# Side-chain recognition between a minibinder and a PIN domain protein

The target, a PIN domain-containing protein from Candidatus Woykebacteria: MKLVLDASIILKLVRTENEEDQQIALDILKAFQDNKIDILLPNFWVFEIGNALVTRNVENFVTLYDFLLTVEFPTYTFKSGELISIGELAKEYKVSFYDASYHYLARLTSSTLVTADEKYFEKVKDIGNIRLLKDLELPD

The starting minibinder, 64 residues long: QRRKRLSSELWDMMIDAMELLRLYSSEYRRAAASGDKESAEDFARRIAETFERLAEVIEEYKAQ

The predicted pose of the binder on its target:
């Protein structure tokens, strides 16, 4: 099973406001550590997450961001033509360039994008390669 | 592989700390909402101690 996690899922690893969603996100991380799943992220994920933690005034930012960086998720660097295709996807579906980047990576690599953003999911479900966090079943 | 660089003990400790932070934060919010100041202070202390432990485990992991 190959997954791409968008920012909404990565933030669940360190945000405590939704206990159920956080536990599912931690279970994904356990499955990754146990080599039951593969994870791949766009290389810019570190900037998006760093910005999100700062702009949300997350307490204990240093420790939480350090924890996420210590996971050392595998990353992908898009080629010039791929960036153009991401932009076209974003314009077609009226979603952000960042959201389209995660989704494009999932399609490119025959992976599944996991998201907690139901509004995004409803806009883009016809693209495929996407699943809501609440509907994800991990291998046992 | 990147996860294979981690001591499995240190990795498990990091995950356990995150699960404790989830639990203690939930209990803190519940106690604060009900006006149970003694429980809220206890969970706030447990949260702080868990962050200290997590930071120590991360530093130990990086030193490997």
């Amino acid at each position: 099973m190959k997954l791409v996690l968008d920012a909404s899922i990565i933030l669940k690893l360190v945000r405590t406001e939704n206990e159920e969603d956080q536990q599912i996100a931690l279970d994904i991380l356990k499955a990754f550590q146990d080599n039951k799943i593969d994870i791949l992220l766009p290389n810019f994920w570190v900037f998006e997450i760093g910005n999100a933690l700062v702009t949300r005034n997350v307490e204990n930012f240093v420790t939480l961001y350090d924890f996420l960086l210590t996971v050392e998720f595998p990353t992908y660097t898009f080629k010039s033509g791929e960036l153009i295709s991401i932009g076209e996807l974003a314009k077609e579906y009226k979603v952000s360039f960042y959201d389209a980047s995660y989704h494009y990576l999932a399609r490119l690599t025959s992976s599944t994008l996991v998201t907690a953003d139901e509004k995004y999911f409803e806009k883009v479900k016809d693209i495929g390669n996407i699943r809501l966090l609440k509907d994800l079943e991990l291998p046992d | 592989q990147r996860r294979k660089r981690l001591s499995s003990e240190l990795w498990d400790m990091m995950i356990d700390a995150m699960e404790l932070l989830r639990l203690y934060s939930s209990e803190y919010r519940r106690a604060a909402a009900s006006g149970d100041k003694e429980s809220a202070e206890d969970f706030a202390r447990r949260i702080a101690e868990t962050f200290e432990r997590l930071a120590e485990v991360i530093e130990e992991y990086k030193a490997q």

The site was largely helical, with target Leu26, Leu29, Leu64 and Phe67 forming a nonpolar patch bordered by polar and charged groups. The binder's first helix ran from target Gln33 to Thr16, while its second lay along target Asn60 to Thr70. All structures and binding effects described here were computed, not measured. Each variant was built from and compared with the reference, the best design up to that point.

## R22H

R22H left predicted binding essentially unchanged. In the first helix, Arg22 had rested against target Glu19, Gln22 and Gln23, hydrogen-bonding to the last. The shorter histidine bonded instead to target Gln22 and the Leu13 backbone, apparently an even exchange. Arginine was retained.

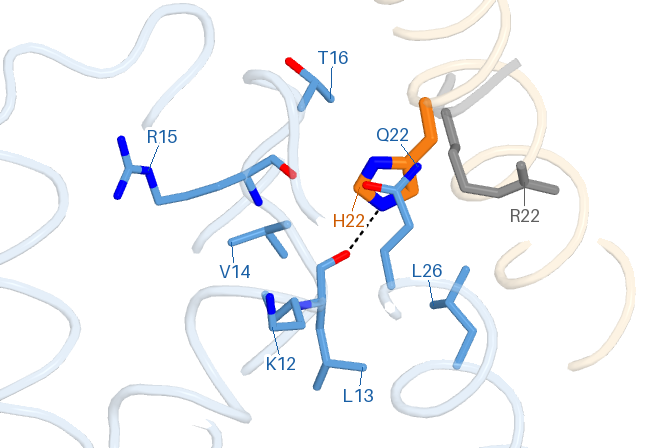
R22H near target Leu13, Thr16 and Gln22, with the old side chain gray, the new one orange and target residues blue. Each close-up shows one of several predicted models, with close polar atoms joined by dashes; the text follows the consensus of the predictions, so the two can differ.

## F51L + K62P

With F51L + K62P, the modelled interface deteriorated sharply. Phe51 had covered target Asn60, Thr63 and Leu64, whereas leucine reached only Asn60. Proline removed Lys62's salt bridge to target Asp66 and may have strained the second helix. Either mutation could have been responsible, and neither was kept.

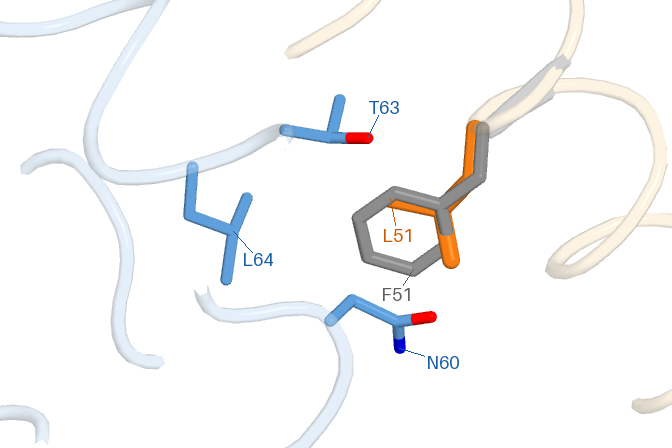
F51L beside target Asn60, Thr63 and Leu64.

## S25H

S25H had no appreciable effect on predicted binding. Histidine preserved the first-helix serine's contact with target Thr16 and added a hydrogen bond, but binder Arg29 lost its bonds to that same residue. Gain and loss may have cancelled, and serine stayed.

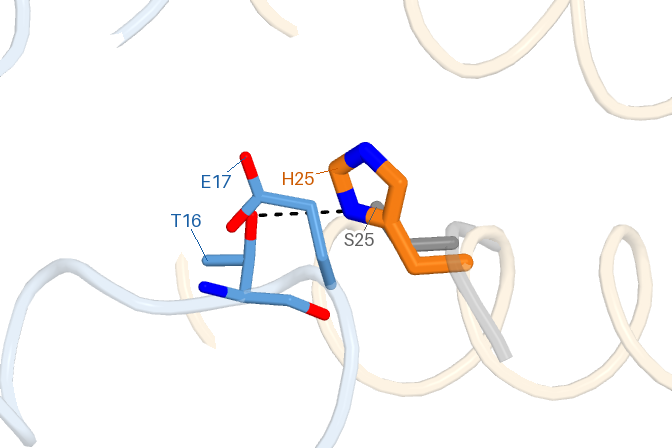
S25H beside target Thr16 and Glu17.

## D12W + F51Y

D12W + F51Y was predicted to stabilize the complex. Asp12, in the first helix, had made no persistent contact, but tryptophan spread across target Lys30, Gln33 and Asp34. Tyr51 kept the same partners as phenylalanine. The added surface under the indole ring is a plausible explanation, although the mutations were not tested separately. This variant became the reference.

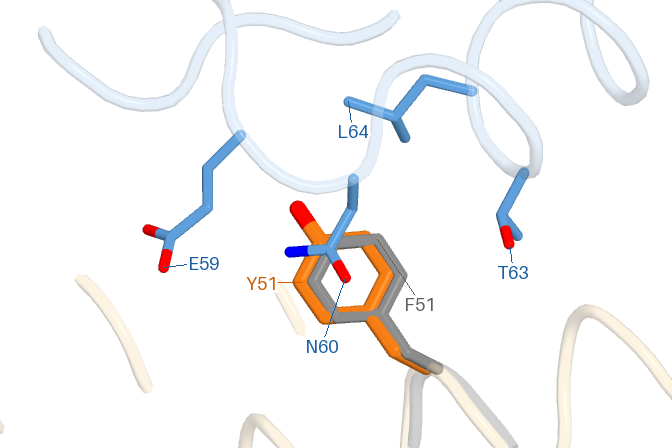
F51Y beside target Glu59, Asn60, Thr63 and Leu64.

## I15L + R29M

Predicted binding was greatly reduced by I15L + R29M. Ile15 had touched target Leu29, Lys30 and Phe67; the differently branched leucine met Leu26 and Lys30. Methionine could not reproduce Arg29's hydrogen bond to the target Thr16 backbone, and binder Glu19 lost its salt bridge to target Lys30. Both packing and polar contacts may have mattered. The pair was discarded.

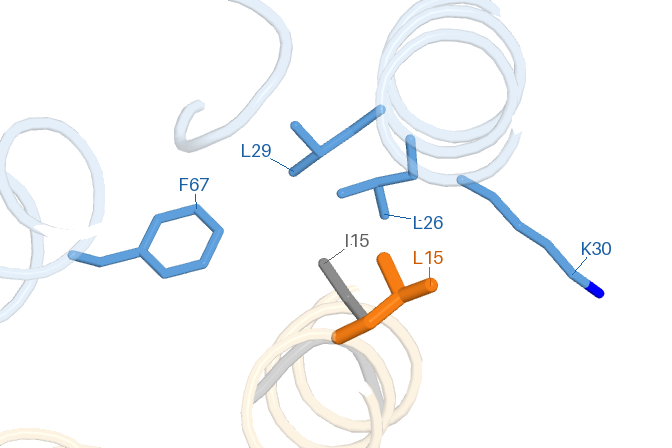
I15L among target Leu26, Leu29, Lys30 and Phe67.

## I58S

I58S was predicted to destabilize the complex. From the second helix, Ile58 had lain against target Asp66 and Phe67. Serine formed hydrogen bonds to target Asp66 and Thr70, but these apparently did not repay the loss of nonpolar contact with the aromatic ring. Isoleucine remained.

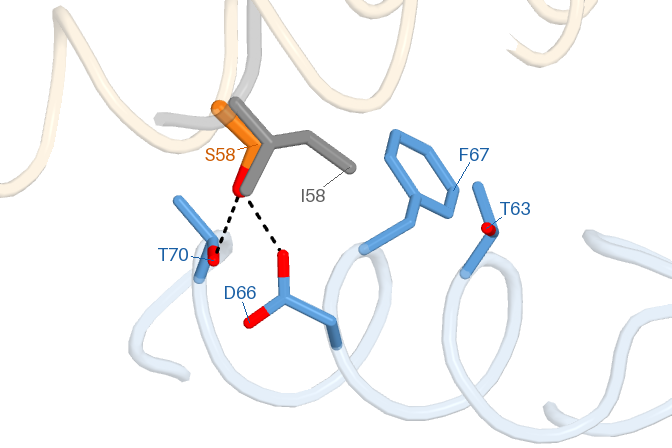
I58S near target Thr63, Asp66, Phe67 and Thr70.

## E19K + R29Y

E19K + R29Y caused a large deterioration of the modelled interface. Binder Glu19 had bonded to target Gln23 and paired with Lys30, despite lying near the like-charged Asp27. Lysine gave up both bonds and touched only target Leu26. Tyr29 found no steady partner, and binder Trp12 lost its contacts. The charge reversal may have contributed, but its share could not be separated. Neither mutation was adopted.

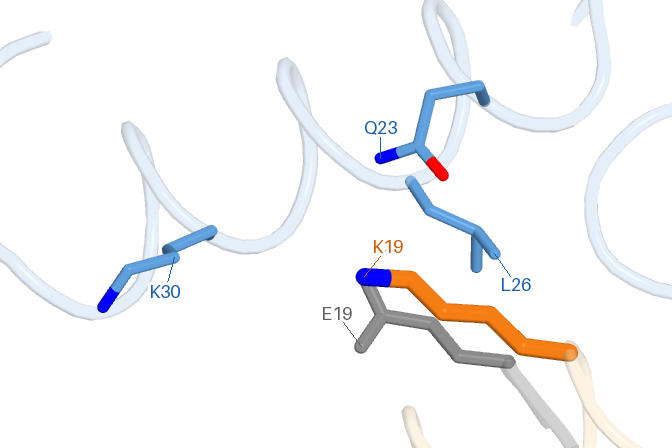
E19K near target Gln23, Leu26 and Lys30.

## R29T + L54Y

For R29T + L54Y, predicted binding fell steeply. Arg29 had bonded to the target Thr16 backbone, and Leu54, in the second helix, had rested on target Thr63. The variant could not be placed reliably on the target, so no new contacts could be assigned to explain the result. The reference stood.

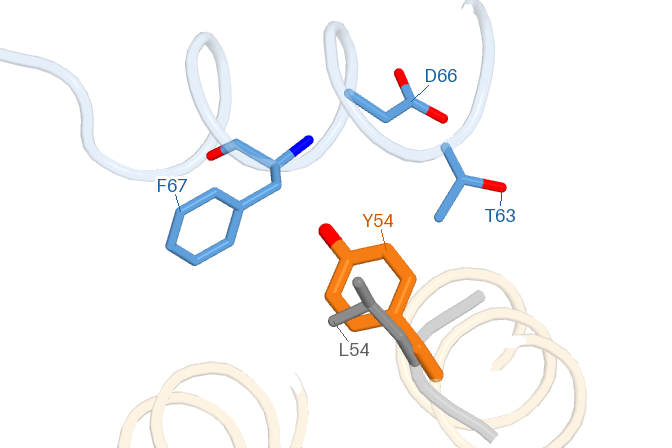
L54Y near target Thr63, Asp66 and Phe67.

## Y51A + I58L

Y51A + I58L was predicted to destabilize the complex severely. Alanine kept only target Asn60 from the tyrosine's footprint, losing Thr63 and Leu64. Leu58 preserved isoleucine's partners and added target Thr70. Suspicion falls on the missing ring, as with F51L, though both times another mutation was present. Neither change was carried forward.

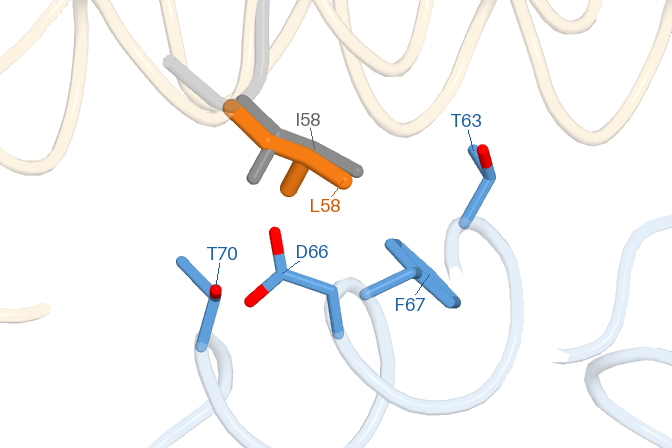
I58L near target Thr63, Asp66, Phe67 and Thr70.

## S25H in the Trp12, Tyr51 background

On the newer reference, S25H again left predicted binding about the same. Histidine simply touched target Thr16, as serine had, this time without a hydrogen bond. The larger side chain seemed to offer nothing extra and was not kept.

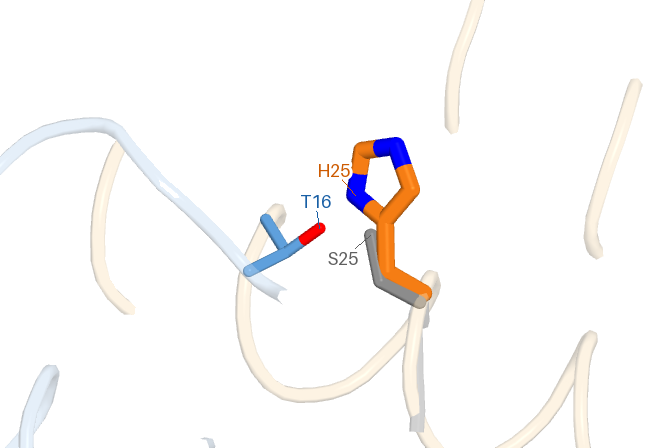
S25H beside target Thr16.

## W11K

With W11K, the modelled interface improved. In the first helix, Trp11 had contacted target Leu29 and Gln33, hydrogen-bonding to the latter. Lysine still lay along Gln33 but also reached the target Val71 backbone and formed a salt bridge with Glu72. Binder Tyr61 gained a hydrogen bond to Glu72 as well. A flexible cation appeared to suit this acidic edge better than a bulky ring, and the variant became the reference.

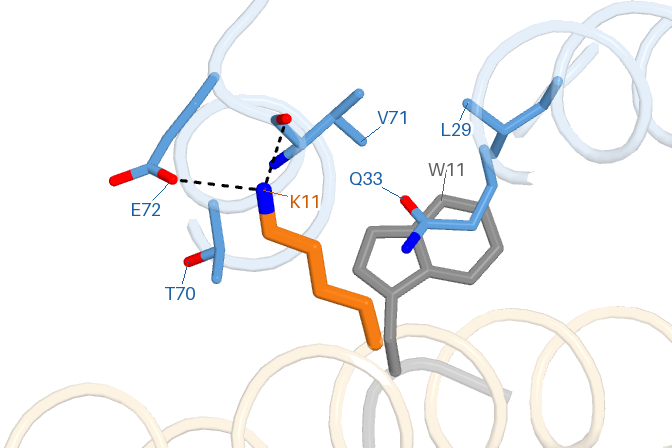
W11K among target Leu29, Gln33, Thr70, Val71 and Glu72.

## M14Q

Predicted binding was indifferent to M14Q. The first-helix methionine had touched target Phe67 and Thr70, while glutamine, similar in length, kept only Phe67. Elsewhere, binder Arg30 paired with target Glu19, perhaps offsetting the loss. Methionine was retained.

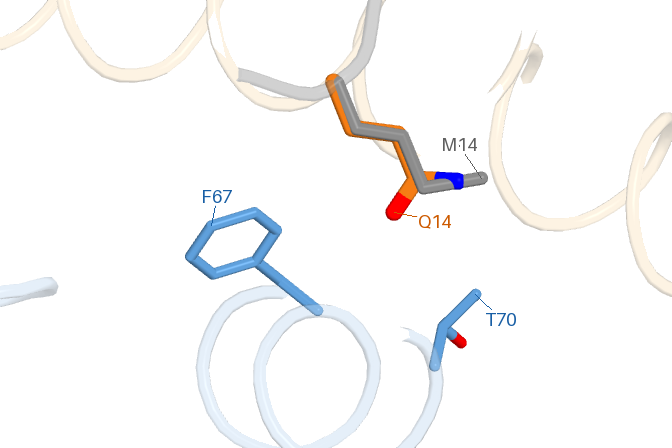
M14Q beside target Phe67 and Thr70.

## K11I + I58E

K11I + I58E markedly reduced predicted binding. Isoleucine at 11 kept the contact with target Gln33 but lost lysine's bonds to Val71 and Glu72. Glu58 bonded to the target Phe67 backbone, yet gave up isoleucine's packing against that residue and brought negative charge close to Asp66. Both changes looked unfavorable, and neither was kept.

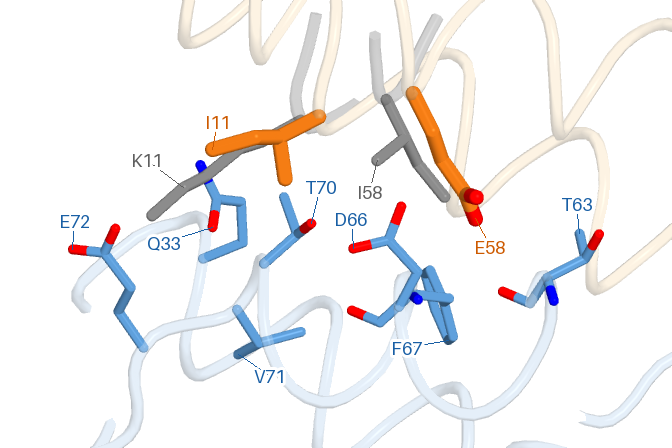
K11I and I58E with target Gln33, Asp66, Phe67, Val71 and Glu72.

## R22H in the Lys11 background

Once more, R22H made little difference to predicted binding. Arginine's salt bridge to target Glu19 and hydrogen bond to Gln23 gave way to a bond with the Leu13 backbone and contacts with Thr16 and Leu26. This polar region seemed to accommodate either arrangement, and arginine stayed.

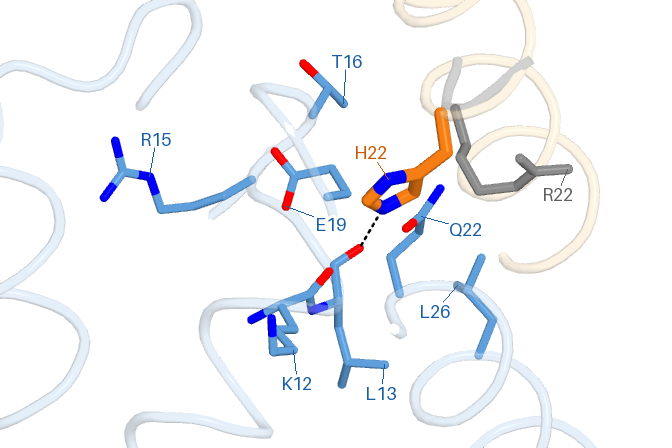
R22H near target Leu13, Thr16, Glu19, Gln22 and Leu26.

## S7K + M18V

S7K + M18V left the modelled interface about as favorable as before. Neither serine nor lysine at position 7 engaged the target steadily. Met18, midway along the first helix, had reached target Val14, Leu64 and Phe67, but valine touched only Phe67. The contacts did not explain why this loss was tolerated. The pair was not adopted.

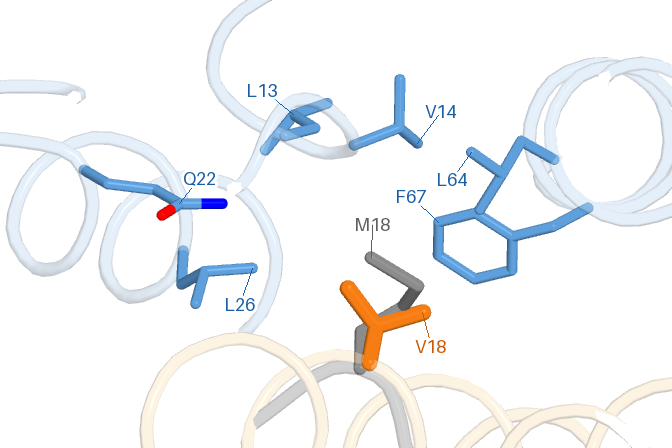
M18V near target Val14, Leu26, Leu64 and Phe67.

## A55D

A55D was predicted neither to stabilize nor to destabilize the complex noticeably. Ala55, in the second helix, had only grazed target Thr63, whereas aspartate pressed against it and formed a hydrogen bond. The cost of stripping water from a carboxylate may have absorbed that gain. Alanine remained.

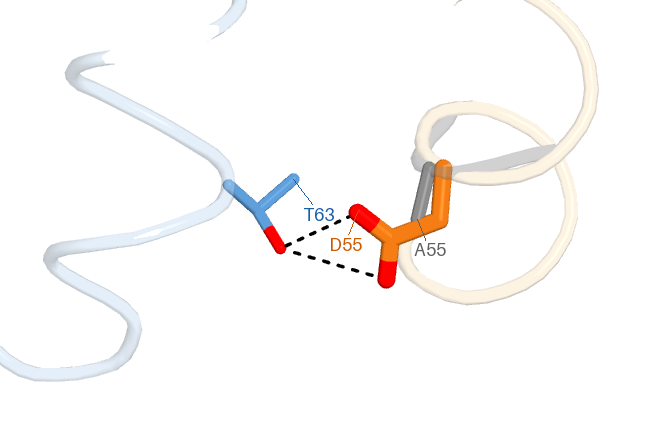
A55D beside target Thr63.

## The final design and the preferences of the site

The best design carried W11K + D12W + F51Y. Its predicted binding was far better than that of the starting design, and its interface was modelled with confidence.

Final sequence: QRRKRLSSELKWMMIDAMELLRLYSSEYRRAAASGDKESAEDFARRIAETYERLAEVIEEYKAQ

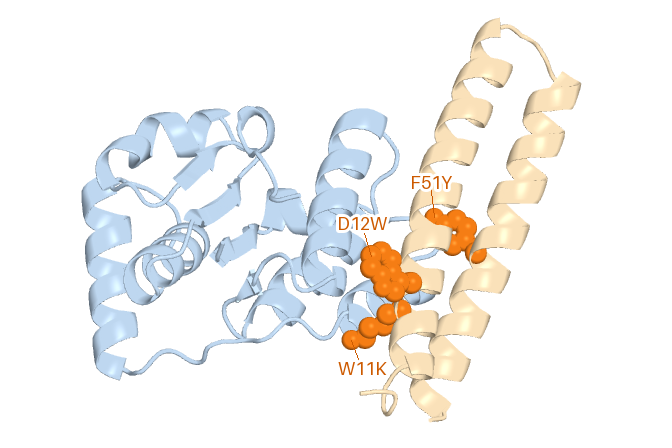
The final complex, with the target pale blue, the binder pale orange and the side chains that differ from the start as orange spheres.

The predictions favored a nonpolar center with charge-matched edges. The clearest single-mutation evidence supported lysine at binder position 11, facing target Glu72, and a hydrophobic side chain at 58, against target Phe67. Paired mutations supported tryptophan at 12, across target Lys30, Gln33 and Asp34, and an aromatic ring at 51, over target Thr63 and Leu64.

Less directly, the predictions favored keeping binder Ile15 against target Leu29, Leu54 against Thr63, Glu19 opposite Lys30, and Lys62 opposite Asp66. Every variant replacing binder Arg29 fared much worse, but each carried another mutation, and the first S25H variant lost Arg29's hydrogen bonds without a net penalty. Binder positions 7, 14, 18, 22, 25 and 55 tolerated the substitutions tried.

The predictions argued against shrinking the ring at 51, putting proline in the second helix, reversing the charge at binder position 19, or placing an acid near target Asp66, although each was seen only in a pair. Trading the nonpolar contact at 58 for hydrogen bonds was disfavored even on its own.